Biochemist: The target is Lipoprotein: MIIGFVLLVSACGTDFCDAMPVSDDIYLNQESCQLVLDAIHERRPEAILLCGEVWREESDDKESTD

The starting antibody Fv, numbered sequentially along each chain, is: VH: QVQLVQSGAEVKKPGSSVKVSCKASGGSSNIGTVSWVRQAPGQGLEWMGWIISNRGRTNYAQKFQGRVIITADESSNTAYMELNSLKSEDTAVYYCAKPAFLITGSVSDLQFIGLAIWGQGTMVTVSS VL: DIVLTQTPLSLPVSLGDQASISCRSSQSLLNSKGDNNLHWYLQKPGQSPKLLIYKASNRLSGVPDRFSGSGSGTDFTLKISRVEAEDLGVYFCSQTIQFLIYTFGAGTKLELK

Co-folded model of the target and the binder:
């Protein structure tokens, strides 16, 4: 289940070989994450950033029921 | 939960172009990061390219470079894939899909798990 | 380029059988963090692919425990301990060793005898 968004930055400079979180923040929606992304981009236009949908693995035992 | 809803089936002639849309719904999220994947009838899956919300940066698979254009309209939460100079071999179902990331504890254990959210697919038929 | 080779391409079964599907990669999918960047999808007839197993062996929430993934590096296996009707369809392995770049195996069709 989606619990929010994490701001990620390429761990490989201009390559996309891996990505890492910019911080421990989990944003409630894409818009909040995008505002921070845009602010960082203004300061570091070379950075490759994205807002990723974050899922939490649940201990909920309910499987595929309507 | 976010759902991806794609535009309807299309029938096209060789040499023409197609533009398939993919809208994120079921939430307030922007379209964000989207990959396009196609599947010819009876065949496997083939990644075409992606777009990210960082100023519309794209990356295209070499096979499609020069023929595919992937765009996004953040205000409508919609991504588009345009494939030009269609040939009969381009007959396929075209999917949009989004990557997902999983945590089991804190953000420090974040894992990329691949394409977790898929659109319903758009059949594009290219015939004379 | 990375090639994923699935065997068999077609796997006829009876309900209740154990099924085993192989995916072999032309290059190691083990990254510097120790993760195997190999994932399994099921595509039922007329449906989009659905992610089942991520990072070789981890079931996504809601996936029945009769599914298990194993393997490391270049050789990976998906097992279904007792096949049910809802398990029929085409299984794909997919690799993501490069971030956001995807390669898929040709698929294994699990079908009734």
């Amino acid at each position: 289940m989606i619990i929010g968004f994490v701001l990620l930055v390429s761990a490989c400079g201009t390559d996309f070989c891996d990505a890492m979180p910019v911080s421990d923040d989990i944003y409630l929606n894409q818009e909040s994450c995008q505002l921070v992304l845009d602010a960082i981009h203004e300061r570091r236009p070379e950075a490759i950033l994205l807002c990723g949908e974050v899922w939490r693995e649940e201990s909920d035992d309910k499987e595929s029921t309507d | 939960q976010v759902q991806l809803v794609q535009s309807g089936a299309e029938v096209k002639k060789p040499g023409s172009s197609v533009k398939v849309s993919c809208k994120a719904s079921g939430g307030s999220s922007n379209i964000g990061t989207v990959s396009w994947v196609r599947q010819a009838p009876g065949q496997g899956l083939e990644w075409m390219g992606w777009i990210i919300s960082n100023r519309g940066r794209t990356n295209y698979a070499q096979k499609f470079q020069g023929r595919v254009i992937i765009t996004a309209d953040e205000s409508s939460n919609t991504a588009y894939m345009e494939l030009n100079s269609l040939k009969s071999e381009d007959t396929a179902v075209y999917y949009c899909a989004k990557p997902a990331f999983l945590i089991t504890g804190s953000v420090s254990d974040l894992q990329f798990i691949g394409l977790a959210i898929w659109g319903q697919g758009t059949m594009v038929t290219v015939s004379s | 380029d990375i090639v994923l080779t699935q065997t068999p391409l077609s796997l006829p079964v009876s309900l209740g059988d154990q099924a085993s599907i192989s995916c072999r990669s032309s290059q190691s999918l083990l990254n510097s963090k120790g993760d195997n960047n190999l994932h399994w999808y099921l595509q039922k007839p007329g449906q989009s692919p659905k992610l089942l197993i991520y990072k070789a062996s981890n079931r996504l929430s809601g996936v029945p425990d009769r599914f298990s993934g194993s393997g490391s590096g270049t050789d990976f296996t998906l097992k279904i301990s007792r096949v049910e009707a809802e398990d029929l369809g085409v299984y794909f392995c997919s690799q993501t060793i490069q971030f956001l770049i995807y390669t898929f195996g040709a698929g294994t069709k699990l079908e009734l005898k």

Structural biologist: All structures and outcomes here are computed predictions, untested by experiment.

Biochemist: Does the candidate with heavy-chain R57I and T104M bind more tightly than the starting design, our first reference?

Structural biologist: No, less tightly in the prediction. In CDR-H2, Ile57 still meets the target's Ile48 but cannot make arginine's hydrogen bond to the target's Pro45 backbone. In CDR-H3, Met104 touches the target's Glu57 as threonine does. Light-chain Lys33 also loses its salt bridge to the target's Asp18. The missing polar contacts may explain the drop.

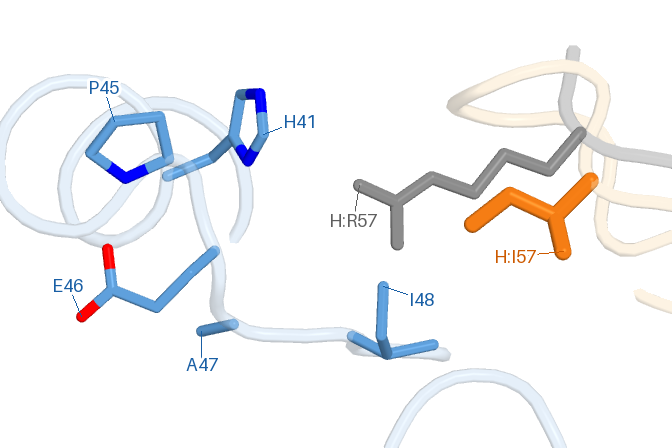
Heavy-chain R57I near the target's Pro45 and Ile48, with the old side chain gray, the new one orange and target residues blue. The close-ups each come from a single predicted structure, whose polar contacts are dashed; a bond that most other predictions lack is treated as absent in the text.

Biochemist: Would heavy-chain A100R and F101Q hurt the grip?

Structural biologist: Yes, predicted binding weakens. Both sit in CDR-H3. Arg100 keeps alanine's contact with the target's Trp55, but Gln101 gives up phenylalanine's packing against the target's Leu8, Leu50 and Gly52, and its backbone bond to Glu53. A polar amide probably suits that greasy patch poorly, though Arg100 may share the blame.

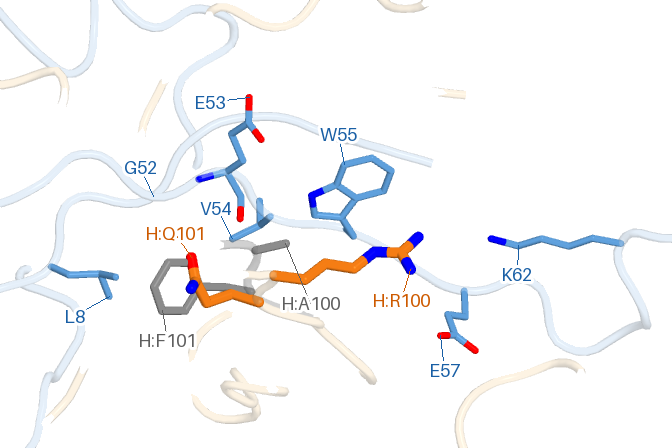
Heavy-chain A100R and F101Q near the target's Leu8, Gly52 and Trp55.

Biochemist: I need something at least as good as the reference. Does heavy-chain T104S clear that bar?

Structural biologist: Yes, it is predicted to match it. Without threonine's methyl group, Ser104 only grazes the target's Glu57, so that contact seems to matter little.

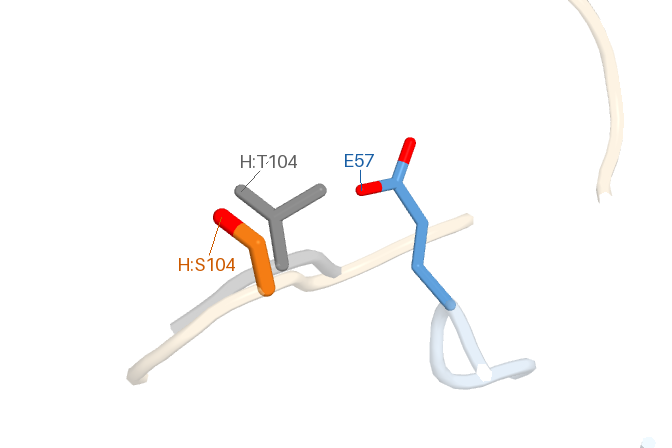
Heavy-chain T104S beside the target's Glu57.

Biochemist: What do heavy-chain L102Q and I103L do to affinity?

Structural biologist: Nothing meaningful; predicted affinity holds steady. In CDR-H3, Gln102 largely withdraws from the target's Trp55, Arg56 and Glu57. Leu103 loses the target's Ile3, Arg56 and Glu57 but keeps Val54 and the backbone bond to Trp55. The contacts don't explain why these losses cost so little.

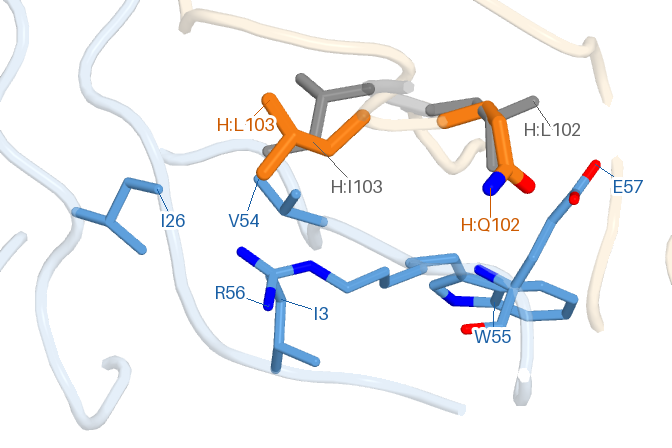
Heavy-chain L102Q and I103L along the target's Val54 to Glu57.

Biochemist: Do heavy-chain S28Y, S29K and A100P together give tighter binding?

Structural biologist: No, about as tight in the model. In CDR-H1, Tyr28 reaches the target's Ile2 and Glu53, which serine does not, while Lys29 gives up serine's contact with the target's Phe5. Pro100 rests against the target's Trp55, like alanine. Gains and losses may cancel.

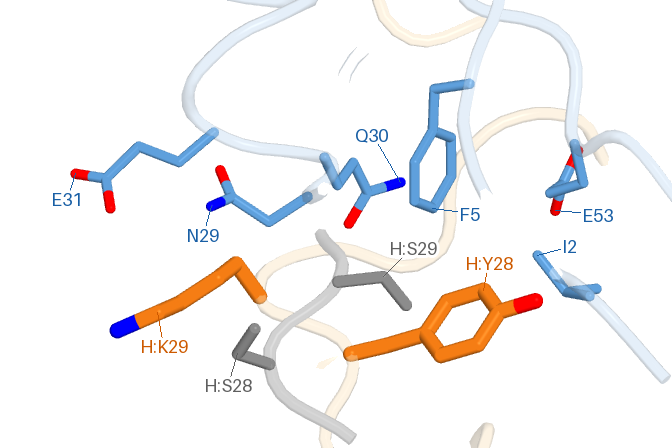
Heavy-chain S28Y and S29K near the target's Ile2, Phe5 and Glu53.

Biochemist: Would heavy-chain S29K alone hurt the grip?

Structural biologist: No, binding is expected to hold. Lys29 trades the target's Phe5 for packing and a backbone-mediated hydrogen bond with Glu31, while heavy-chain Ser53 loses its bond to the target's Gln34. It looks like an even exchange.

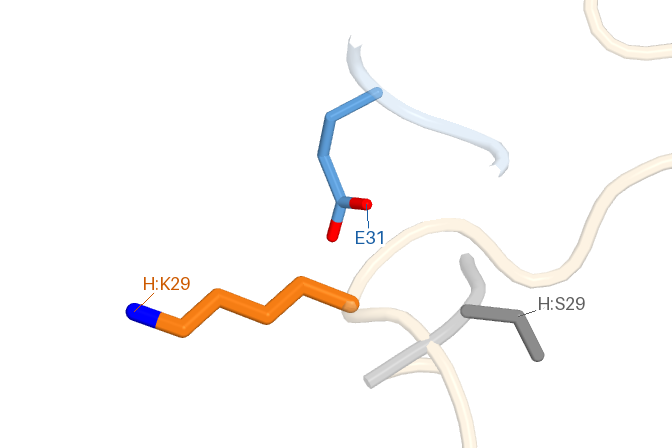
Heavy-chain S29K by the target's Glu31, with the old binder overlaid on the new pose.

Biochemist: Is heavy-chain N30L at least as good as the reference?

Structural biologist: Yes, the prediction puts them level. Leucine lies against the target's Gln30 just as asparagine does, so this CDR-H1 position apparently need not be polar.

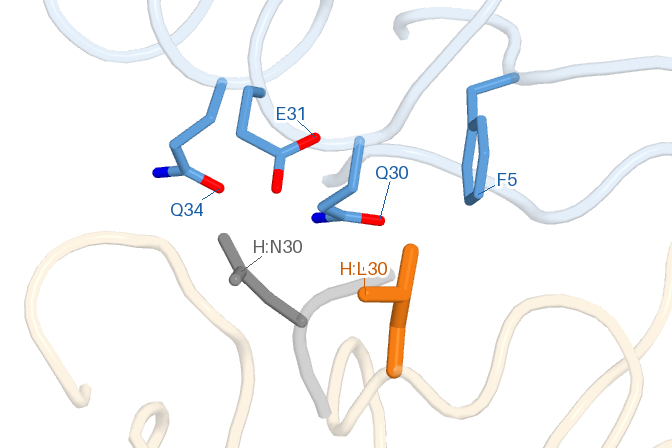
Heavy-chain N30L near the target's Gln30 and Gln34.

Biochemist: How do heavy-chain R55Y and F101W affect affinity?

Structural biologist: They raise predicted affinity, and this candidate becomes the reference. In CDR-H2, Arg55 contacts the target's His41; Tyr55 adds packing against Leu37 and Leu49 and a hydrogen bond to the Leu49 backbone. Trp101 keeps phenylalanine's contacts with the target's Leu8, Leu50 and Gly52, and the backbone bonds to Glu53 and Trp55. Both rings plausibly cover hydrophobic surface better, but their contributions cannot be separated.

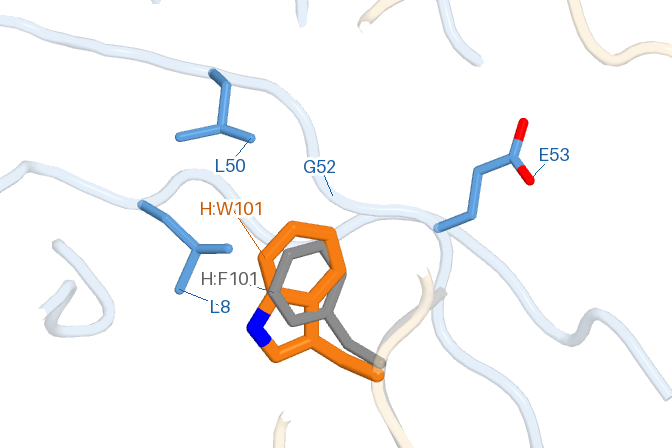
Heavy-chain F101W among the target's Leu8, Leu50, Gly52 and Glu53.

Biochemist: Does heavy-chain W101L bind more tightly than this reference?

Structural biologist: No, far less tightly in the prediction. Leu101 retains the backbone bonds and still touches the target's Leu8 and Gly52, but no longer reaches Leu50. Being hydrophobic seems insufficient here; the site probably needs a broad aromatic ring, which also fits the decline with glutamine.

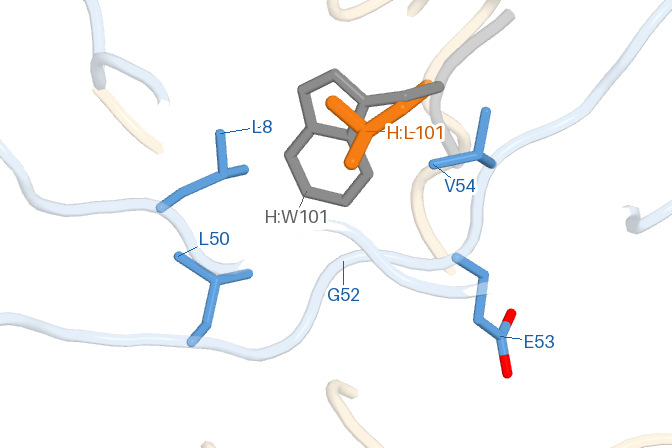
Heavy-chain W101L near the target's Leu8, Leu50 and Gly52.

Biochemist: Would heavy-chain G32D with light-chain I97R weaken the grip?

Structural biologist: No, modelled binding holds steady. Heavy-chain Asp32, like glycine, only brushes the target around Gln30. In CDR-L3, Arg97 takes over isoleucine's contact with the target's Phe16, perhaps through its aliphatic stem. Neither new charge forms a salt bridge with the target.

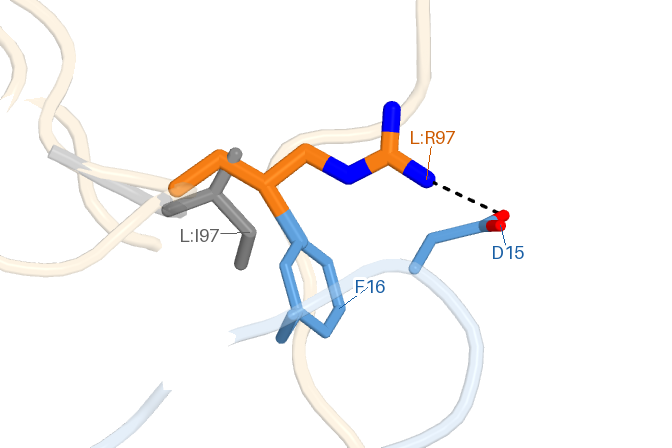
Light-chain I97R near the target's Asp15 and Phe16.

Biochemist: Does heavy-chain N30Q meet the bar set by the reference?

Structural biologist: Yes, it is computed to match it. The longer amide stays against the target's Gln30 but loses the hydrogen bond asparagine makes there in this reference, so that bond appears dispensable.

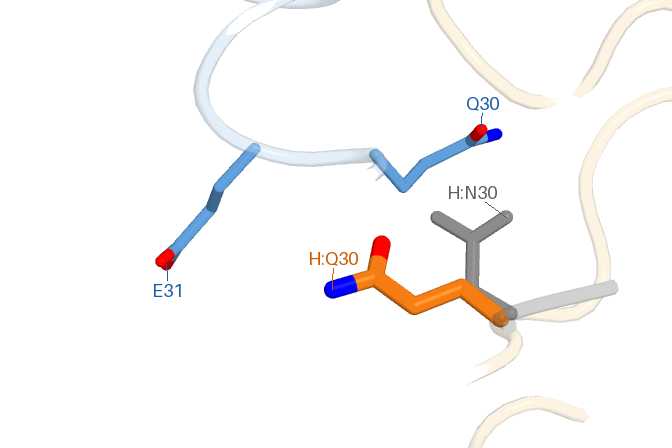
Heavy-chain N30Q beside the target's Gln30 and Glu31.

Biochemist: What does light-chain F99Y do to affinity?

Structural biologist: It raises it in the model, giving a new reference. In CDR-L3, Tyr99 keeps packing against the target's Cys17, Asp18 and Ala19 and adds Phe16, while losing Ser10, Leu50 and a backbone bond to Cys17. Heavy-chain contacts shift too: Ile52 meets the target's Phe16, Arg57 bonds to the target's Ala47 backbone, and Tyr55 switches its hydrogen bond from the target's Leu49 to Asp38. The added hydroxyl shows no bond of its own to the target, so the benefit may come from this resettling.

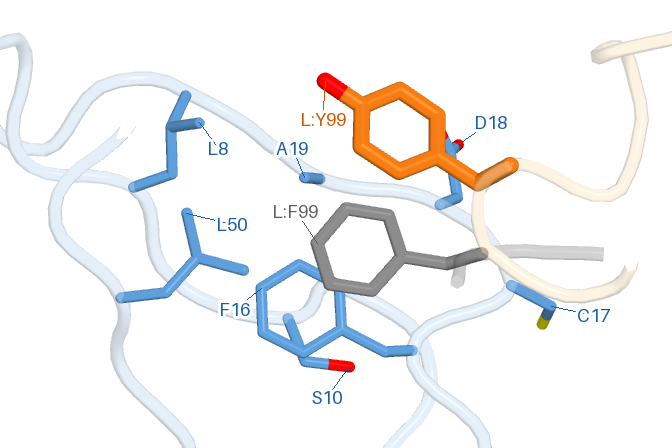
Light-chain F99Y near the target's Phe16 to Ala19 and Leu50.

Biochemist: Does heavy-chain R57N bind more tightly?

Structural biologist: No, less tightly, by prediction. Asn57 still touches the target's Ile48, but the hydrogen bonds to the Pro45 and Ala47 backbone disappear. Asparagine is polar yet probably too short to reach them. With the earlier isoleucine candidate, this suggests arginine's length and hydrogen-bond donors both matter.

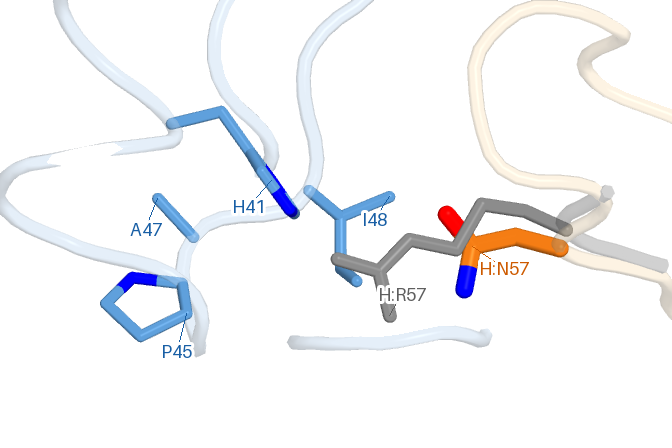
Heavy-chain R57N near the target's Pro45, Ala47 and Ile48.

Biochemist: Would heavy-chain S28D, I103Y and I117T hurt the grip?

Structural biologist: No, they are predicted to improve it, and all three pass into the reference. Asp28 meets the target's Phe5, where serine has no lasting contact. Tyr103 keeps the backbone bond to the target's Trp55 and swaps packing on Val54 for Ile3 and Ile26. Thr117, at the end of CDR-H3, mostly lets go of the target's Trp55. Tyrosine's reach across those isoleucines is a plausible source of the gain, but it is not isolated.

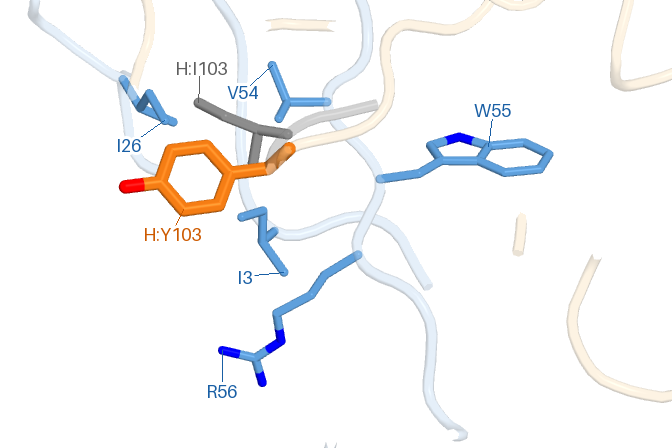
Heavy-chain I103Y near the target's Ile3, Ile26 and Val54.

Biochemist: Do heavy-chain N30S and L102I with light-chain Y54A at least equal the reference?

Structural biologist: No, the prediction falls far short. Heavy-chain Ser30 still contacts the target's Gln30, and Ile102 keeps leucine's contacts with the target's Trp55 and Glu57. The light-chain replacement removes a framework tyrosine that only skims the target's Glu57. Elsewhere, heavy-chain Trp50 and Asn59 lose contacts with the target's Thr14–Asp15 stretch. The local contacts don't explain so large a drop, and no single replacement can be blamed.

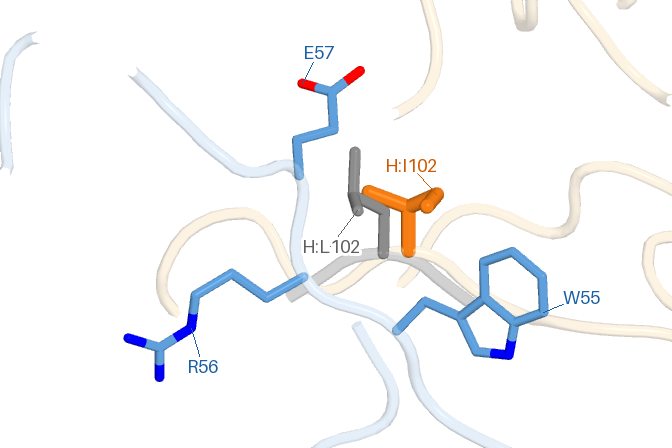
Heavy-chain L102I beside the target's Trp55, Arg56 and Glu57.

Biochemist: What does reverting with heavy-chain D28S do to affinity?

Structural biologist: Nothing meaningful in the prediction, although serine drops the contact with the target's Phe5. Asp28 stays in the reference, but the earlier gain more likely comes from heavy-chain Tyr103, Thr117 or both.

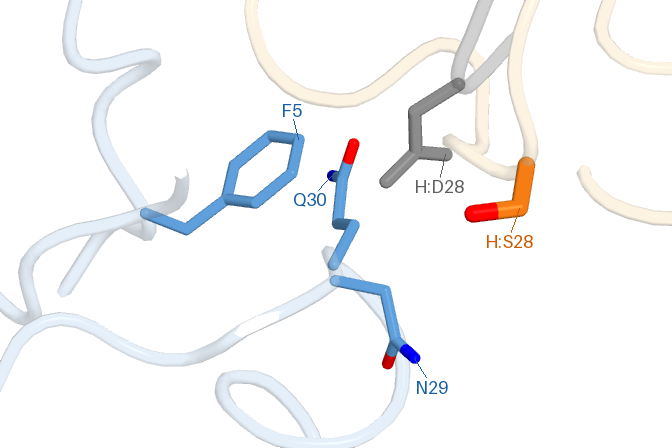
Heavy-chain D28S near the target's Phe5, Asn29 and Gln30.

Biochemist: Do heavy-chain N54Y and R57N with light-chain Y99F bind more tightly?

Structural biologist: No, modelled binding is weaker. In CDR-H2, Tyr54 still touches the target's Gln34 but loses asparagine's hydrogen bond to it and the packing against Leu37. Asn57 has no stable target contact, and light-chain Phe99 loses the target's Phe16 and Cys17. Earlier candidates already favor arginine and tyrosine at those last two positions, so the effect of N54Y is unclear.

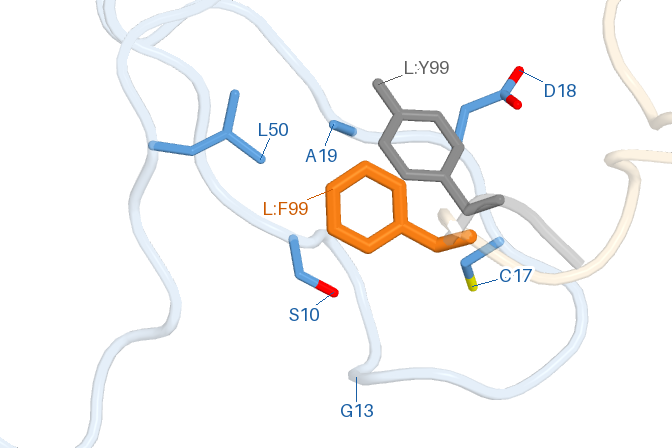
Light-chain Y99F near the target's Cys17, Asp18 and Ala19, with the old binder overlaid on the new pose.

Biochemist: Which design comes out best overall?

Structural biologist: The one carrying heavy-chain S28D, R55Y, F101W, I103Y and I117T with light-chain F99Y. It is predicted to bind far better than the start, with a confidently modelled interface. Its sequence is: VH: QVQLVQSGAEVKKPGSSVKVSCKASGGDSNIGTVSWVRQAPGQGLEWMGWIISNYGRTNYAQKFQGRVIITADESSNTAYMELNSLKSEDTAVYYCAKPAWLYTGSVSDLQFIGLATWGQGTMVTVSS VL: DIVLTQTPLSLPVSLGDQASISCRSSQSLLNSKGDNNLHWYLQKPGQSPKLLIYKASNRLSGVPDRFSGSGSGTDFTLKISRVEAEDLGVYFCSQTIQYLIYTFGAGTKLELK

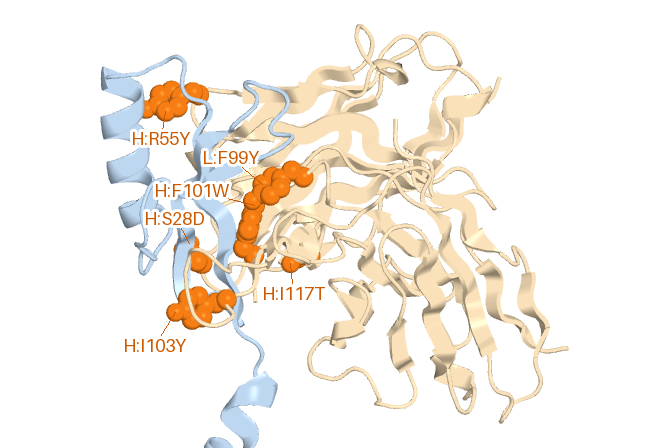
The final complex, with the target pale blue, the binder pale orange and side chains that differ from the start as orange spheres.

Biochemist: So what does this target want from a binder?

Structural biologist: The predictions favor a CDR-H3 that pairs its backbone with the target's Glu53–Trp55 strand and sets a large aromatic, heavy-chain Trp101, over the target's Leu8, Leu50 and Gly52. They also favor long, hydrogen-bonding heavy-chain Arg57 at the target's Pro45 and Ala47 backbone, and light-chain Tyr99 along the target's Phe16 to Ala19.

Heavy-chain Tyr55, against the target's Leu37 and His41, and Tyr103, against the target's Ile3 and Ile26, look useful, though each arrives alongside other replacements. Heavy-chain positions 28, 29, 30 and 104 tolerate the single replacements tried.

The predictions argue against smaller, nonaromatic side chains at heavy-chain 101, shorter ones at heavy-chain 57, and combining heavy-chain N30S and L102I with light-chain Y54A.